Client: The target is a DUF4251 domain-containing protein from Bacteroidota: MKKSLIVSTLAMCFGGLTHLMAQDNVNRTSPCDNKIIQKEADSLKRVLANGGFVVLREASIIMESENELPIIVPLNEATLYQVVFIGDVNSNAYEVKMYDYSERQVVYQRKSVSDADANVISYSYTPKTTEYHMIKPLQINFKQKKNLCGYVILFKKTTDSQASAK

The starting design is a 71-residue minibinder: MPAWLKFFRLFKKLNDLIQKVQPDAGSPEQQEAYMEAELEKMLAEYNEEEQAMIRASYEQIREHQEELNAQ

The predicted pose of the binder on its target:
């Protein structure tokens, strides 16, 4: 049932072909039961909610080491978004690239195991143009090549919280 | 070409098709038939599972565009 993915008025396309996950609504089934990732996601949701952000889209994903998983989202100009990728805590490196509709790289973030909260990449973004963007997370794990858990969350700062100033 | 880039470019083709259907292509029904025919041409190169994903992307773009147009 694909209708539940679109209830929120945003179209989100997961670009993982056949191998990564079922093409059903990924929000209704989690391919990974990872308590560390869930605790981190819940904590980030609380912190960002206090900052006036609401969740627009989230997905629990299964990844392979060094394989990118494209996610396409429509973003509105002049709107403040927060994008979060949470990788497997045991991975060696984490990366998110983001592209605008012209295929330009507008975000590049990378963390390694030496960084604080290394498995969490979080960045803000305000598009200059209303258009689709691609979010492309990646993680690298030297010991486990398949079945790596990941989690992606797209937040939007609400109009009410933007209007509250300061 | 990496698979993620092939997918992105296909998605953009679907979006361009939906947004740029010309009014001189006929009635709304004729425009719809044109879009469906072009979609079928694209799908011919993909397996059944990939076709399902492409159709889901097409539907999501159509629904999003319809919501924007209703504003």
């Amino acid at each position: 049932m694909k209708k539940s993915l679109i209830v929120s008025t945003l179209a989100m396309c997961f670009g993982g072909l056949t191998h990564l996950m079922a093409q059903d609504n990924v929000n209704r089934t989690s391919p990974c039961d990872n308590k560390i990732i869930q605790k981190e996601a819940d904590s980030l949701k609380r912190v960002l909610a206090n900052g006036g952000f609401v969740v627009l889209r989230e997905a629990s994903i299964i990844m392979e080491s060094e394989n990118e998983l494209p996610i396409i989202v429509p973003l509105n100009e002049a709107t403040l978004y927060q994008v979060v990728f949470i990788g497997d805590v045991n991975s060696n490196a984490y990366e998110v690239k983001m592209y605008d509709y012209s295929e330009r790289q507008v975000v590049y973030q990378r963390k390694s195991v030496s960084d604080a909260d290394a498995n969490v990449i979080s960045y803000s973004y305000t598009p200059k143009t209303t258009e689709y963007h691609m979010i492309k997370p990646l993680q690298i794990n030297f010991k486990q090549k398949k079945n790596l858990c990941g989690y992606v969350i797209l937040f939007k700062k609400t109009t009410d919280s933007q209007a509250s100033a300061k | 070409m990496p698979a993620w880039l092939k997918f992105f470019r296909l998605f953009k083709k679907l979006n361009d098709l939906i947004q740029k259907v010309q009014p001189d292509a006929g009635s709304p029904e004729q425009q719809e038939a044109y879009m469906e025919a072009e979609l079928e041409k694209m799908l011919a190169e993909y397996n059944e599972e990939e076709q399902a994903m492409i159709r889901a992307s097409y539907e999501q773009i159509r629904e999003h565009q319809e919501e924007l147009n209703a504003q």

Where do they meet?

Consultant: Mostly along binder helix 1. Its Trp4, Phe7, Phe8 and Phe11 cover a largely hydrophobic patch including target Pro70, Ile72, Tyr99, Tyr132 and Met134. Binder Arg9, Lys12, Asn15 and Asp16 make polar contacts with the target loop carrying Tyr101 and Glu103. All structures and binding effects here are computed, with nothing measured.

Client: Trial 1 is p.Ile61Glu, in binder helix 3, where the isoleucine grazes target Tyr132. What happens?

Consultant: Predicted affinity decreases sharply. The binder sits differently, with its glutamate against target Met12. A charge probably suits these nonpolar surroundings poorly.

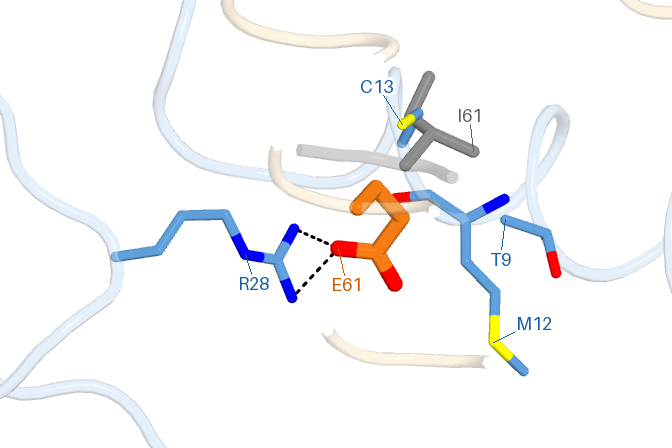
Close-up of p.Ile61Glu, old side chain gray and new orange, with target Thr9, Met12, Cys13 and Arg28 in blue. Only one of the repeated predictions is pictured each time, with dashes for its possible hydrogen bonds; the description keeps to bonds found in a majority of the models.

Client: Trial 2 is p.Trp4Arg + p.Glu63Ser. The tryptophan lies against target Pro70, Tyr99, Met134 and Lys136; the glutamate has no stable contact.

Consultant: The pair is predicted to impair binding greatly. The arginine keeps target Pro70 and hydrogen-bonds to the Glu68 backbone, but abandons the other partners. Losing the broad ring is the likely cost, though neither change is isolated.

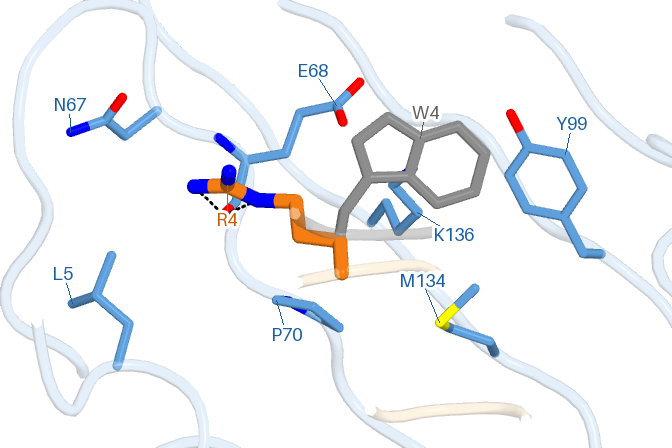
The p.Trp4Arg site with target Glu68, Pro70, Tyr99, Met134 and Lys136.

Client: Trial 3 is p.Phe8Arg + p.Met53Trp + p.Glu67Arg. The phenylalanine contacts target Ile72, Asp100, Glu103 and Met134, the methionine brushes target Phe14 and Gly15, and the glutamate has no regular partner.

Consultant: Predicted affinity decreases steeply. No reliable placement emerges, so contacts cannot identify the responsible change.

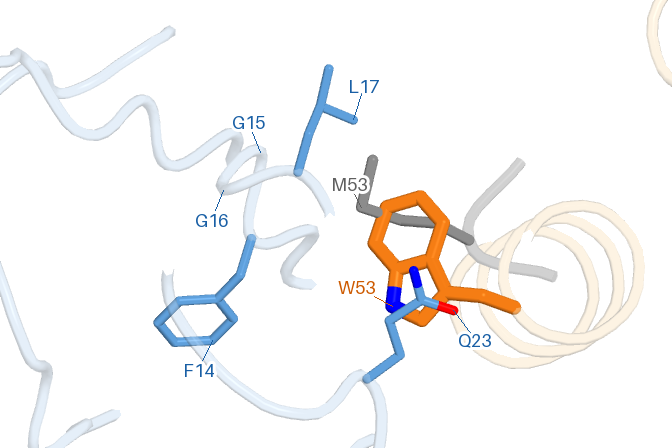
The p.Met53Trp change, overlaid on the earlier pose, with target Phe14, Gly15 and Leu17.

Client: Trial 4 is p.Glu49Asp + p.Glu63Ile + p.His64Gln, all in helix 3. Only the histidine consistently touches the target, at Pro74.

Consultant: These are predicted to impair binding. The glutamine still meets target Pro74, but the binder adopts another pose. The contacts offer no clear cause.

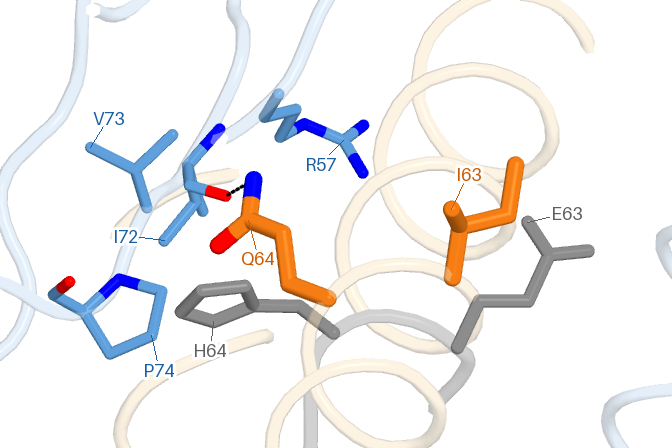
Changes p.His64Gln + p.Glu63Ile with target Arg57, Ile72 and Pro74.

Client: Trial 5 is p.Phe11Val + p.Lys12Asn + p.Asn15Met. The phenylalanine covers target Ile72 and Tyr132. The lysine and asparagine hydrogen-bond to target Tyr101, and the lysine also pairs with target Glu103.

Consultant: There is a large decrease in predicted affinity, and the binder's position becomes uncertain. Removing ring packing and polar anchors together may be too much, but their shares are unknown.

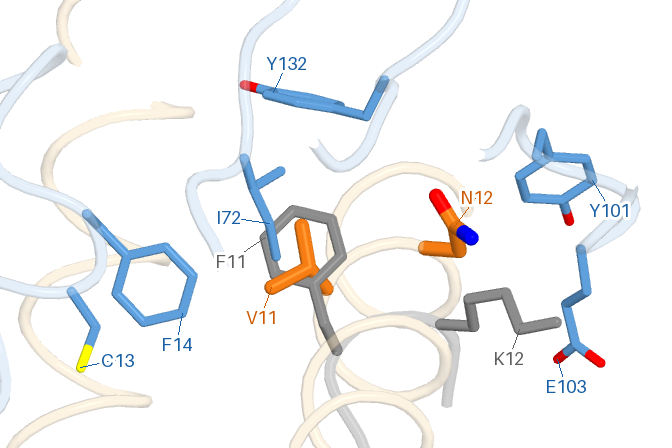
Changes p.Lys12Asn + p.Phe11Val with target Ile72, Tyr101, Glu103 and Tyr132.

Client: Trial 6, p.Ile61Val, shortens the isoleucine that skims target Tyr132.

Consultant: Predicted affinity decreases greatly. The binder shifts, the valine meets target Leu10 and Phe14, and binder His64 leaves target Pro74. Since glutamate also fares badly here, isoleucine's shape may help position helix 3.

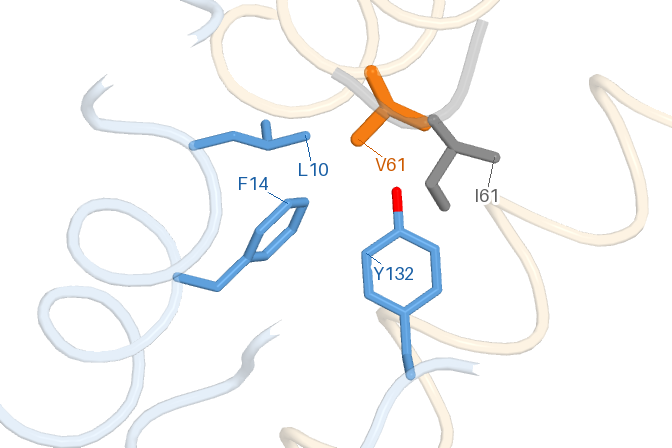
The p.Ile61Val site with target Leu10, Phe14 and Tyr132.

Client: Trial 7 is p.Phe8Ile + p.Glu49Asp. The ring lies among target Ile72, Asp100, Glu103 and Met134; the binder glutamate has no lasting contact.

Consultant: This is predicted to impair binding severely, leaving no dependable pose. Isoleucine, branched near the backbone, may fit poorly, although the aspartate could contribute.

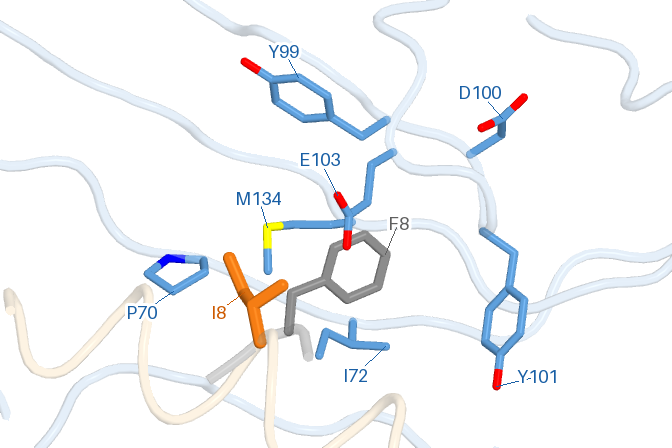
The p.Phe8Ile change, overlaid on the earlier pose, with target Ile72, Asp100, Glu103 and Met134.

Client: Trial 8 is p.Met53Tyr + p.Glu67Lys. The methionine lightly touches target Phe14 and Gly15, while the glutamate holds nothing steadily.

Consultant: Predicted affinity increases, and this replaces the start as the running best. In a shifted pose, the tyrosine grazes target Ile72, which binder Phe7 releases. Those contacts do not explain the gain.

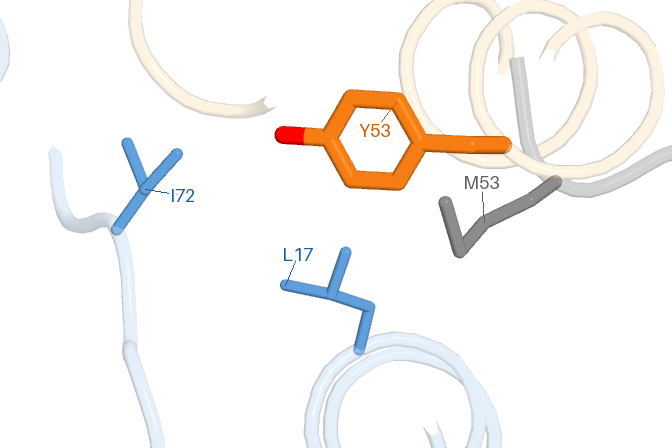
The p.Met53Tyr site with target Leu17 and Ile72.

Client: Trial 9 is p.Tyr53Met + p.Gln60Ile + p.Lys67Glu. The tyrosine brushes target Ile72, the glutamine hydrogen-bonds to that residue's backbone, and the lysine lacks a stable partner.

Consultant: The set is predicted to improve binding and becomes the running best. Binder Ile60 and Phe7 rest against target Ile72, and binder Glu67 forms a salt bridge with target Arg57. With positions 53 and 67 restored, only p.Gln60Ile separates this design from the start. Nonpolar packing there seems worth more than the hydrogen bond.

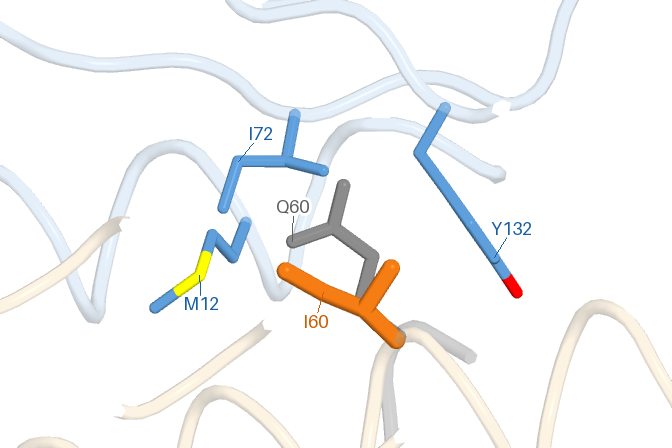
The p.Gln60Ile site with target Met12, Ile72 and Tyr132.

Client: Trial 10 is p.Phe11Tyr + p.Ala52Ser + p.Glu63Arg. The phenylalanine sits on target Ile72 and Tyr132, the alanine has no steady partner, and the glutamate just reaches target Arg57.

Consultant: Predicted affinity decreases sharply. The tyrosine keeps both partners in a different pose, and neither other residue engages consistently. Burying a hydroxyl, or placing positive charge near target Arg57, could be responsible.

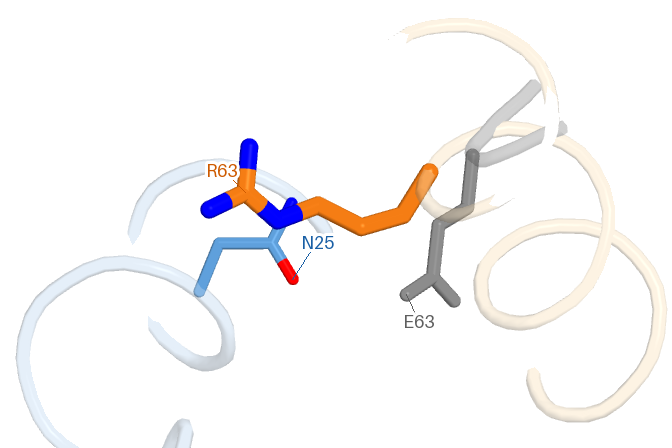
The p.Glu63Arg site with target Asn25.

Client: Trial 11 is p.Gln22Leu, at a helix 1 position without sustained target contact.

Consultant: Predicted affinity increases, making this the running best. The leucine has no stable contact either, but the pose shifts and binder Asp16 settles against target Tyr101. The effect is probably indirect, perhaps through a steadier helix.

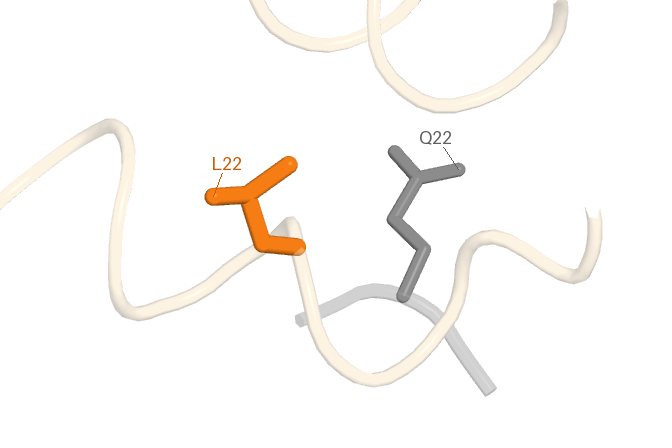
The p.Gln22Leu site, with no target residue near enough to draw.

Client: Trial 12 is p.Phe8Leu, replacing the ring that contacts target Ile72, Asp100, Glu103 and Met134.

Consultant: Predicted affinity is essentially unchanged, so the running best stays. The leucine retains target Glu103 and Met134, while binder Phe11 gains target Tyr101. An aromatic ring appears dispensable here.

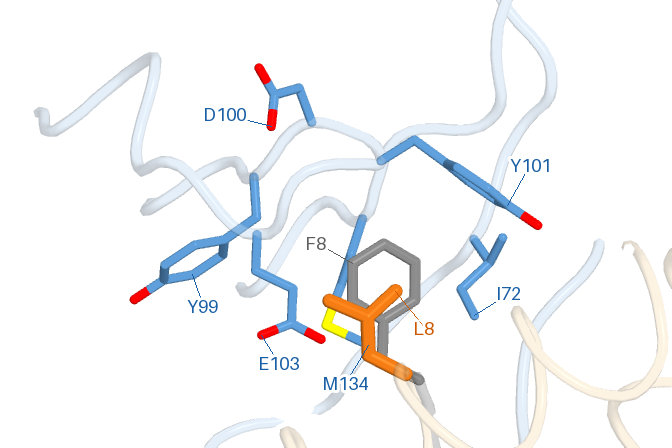
The p.Phe8Leu site with target Ile72, Asp100, Glu103 and Met134.

Client: Trial 13 is p.Ala3Gly + p.Phe11Tyr + p.Ala52Gly. Binder Ala3 touches target Phe14, the ring covers target Ile72 and Tyr132, and binder Ala52 has no regular contact.

Consultant: Together they are predicted to impair binding greatly. Position 3 loses its contact, while the tyrosine keeps both. Glycines may loosen the helices. The hydroxyl is also suspect, since both trials containing it fare badly, but it never appears alone.

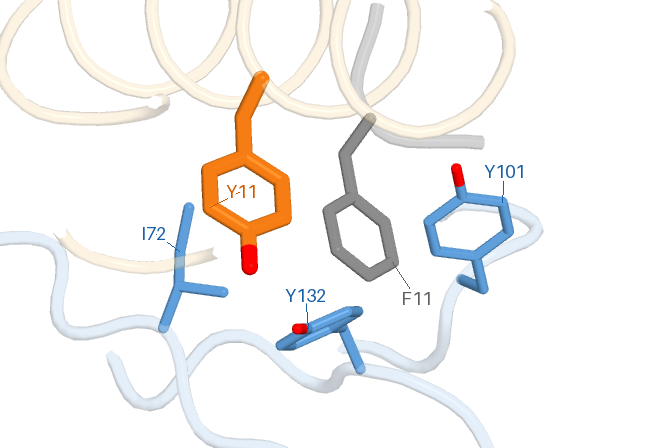
The p.Phe11Tyr site with target Ile72, Tyr101 and Tyr132.

Client: Trial 14 is p.Asn15Val. The asparagine hydrogen-bonds to target Tyr101 and leans on target Tyr132.

Consultant: Predicted affinity decreases. Valine scarcely reaches either tyrosine, and binder Lys12 and Asp16 each lose a hydrogen bond to target Tyr101. The asparagine seems to support a wider polar network.

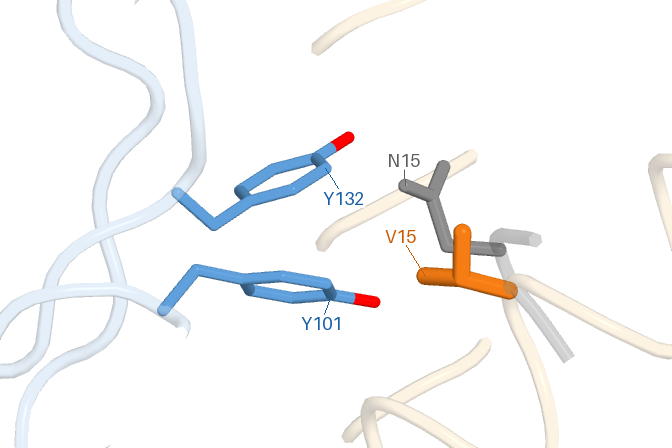
The p.Asn15Val site with target Tyr101 and Tyr132.

Client: Trial 15, p.Asn15Trp, replaces that same partner of target Tyr101 and Tyr132.

Consultant: Here the decrease in predicted affinity is large. Tryptophan contacts both tyrosines but lacks the asparagine's hydrogen bond. Added bulk apparently cannot replace that interaction.

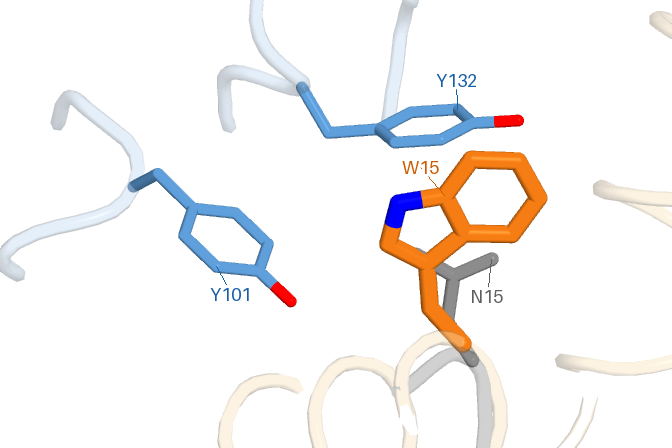
The p.Asn15Trp site with target Tyr101 and Tyr132.

Client: Trial 16 is p.Phe7Tyr + p.Phe8Trp. The first ring meets target Pro70 and Ile72; the second meets target Ile72, Asp100, Glu103 and Met134.

Consultant: Predicted affinity holds about level, and the running best stands. The tyrosine keeps its partners, while the tryptophan spans target Ile72, Tyr101, Tyr132, His133 and Met134. There seems to be room for larger rings, without net benefit.

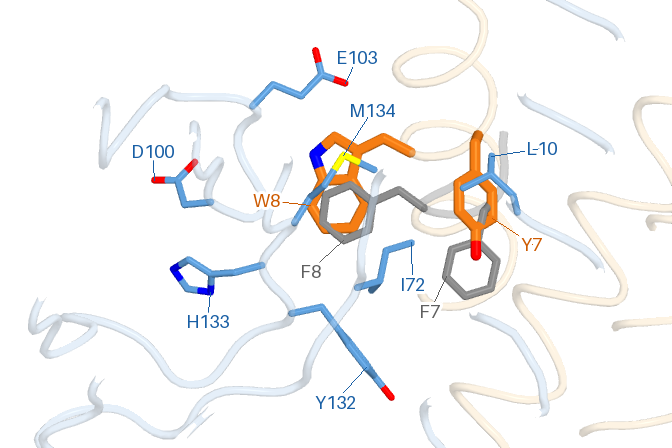
Changes p.Phe8Trp + p.Phe7Tyr with target Ile72, Tyr132, His133 and Met134.

Client: Which design ranks highest overall?

Consultant: The trial 11 design, carrying p.Gln22Leu + p.Gln60Ile: MPAWLKFFRLFKKLNDLIQKVLPDAGSPEQQEAYMEAELEKMLAEYNEEEQAMIRASYEIIREHQEELNAQ

Its predicted affinity is far above the start's, and its interface is modelled with confidence.

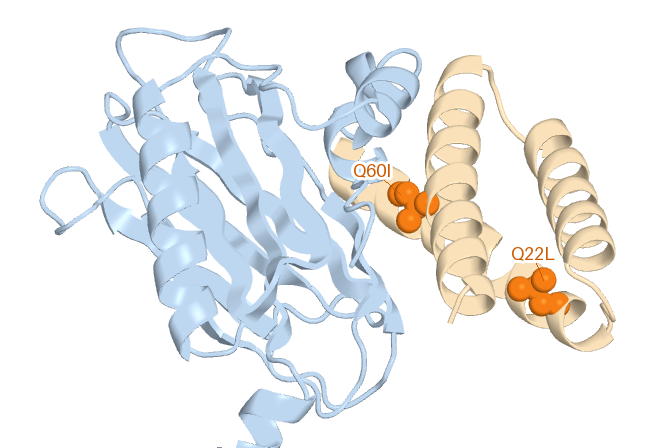
The final complex, target pale blue and binder pale orange, with side chains differing from the start as orange spheres.

Client: What does this target want from a binder?

Consultant: The predictions favor a hydrophobic helix 1 face with Trp4, Phe7 and Phe11. Binder position 8 accepts phenylalanine, leucine or, alongside Tyr7, tryptophan. Beside that face, they favor positive Arg9 and Lys12 opposite target Glu103, with binder Lys12, Asn15 and Asp16 hydrogen-bonding to target Tyr101. Support comes from binder Leu22, Ile60 and Ile61, with His64 on target Pro74 and binder Glu67 opposite target Arg57.

They disfavor valine or tryptophan at binder position 15, and valine or glutamate at 61. Less certainly, because these come with other changes, they disfavor arginine at 4 or 8, isoleucine at 8, tyrosine or valine at 11, and glycine within the helices.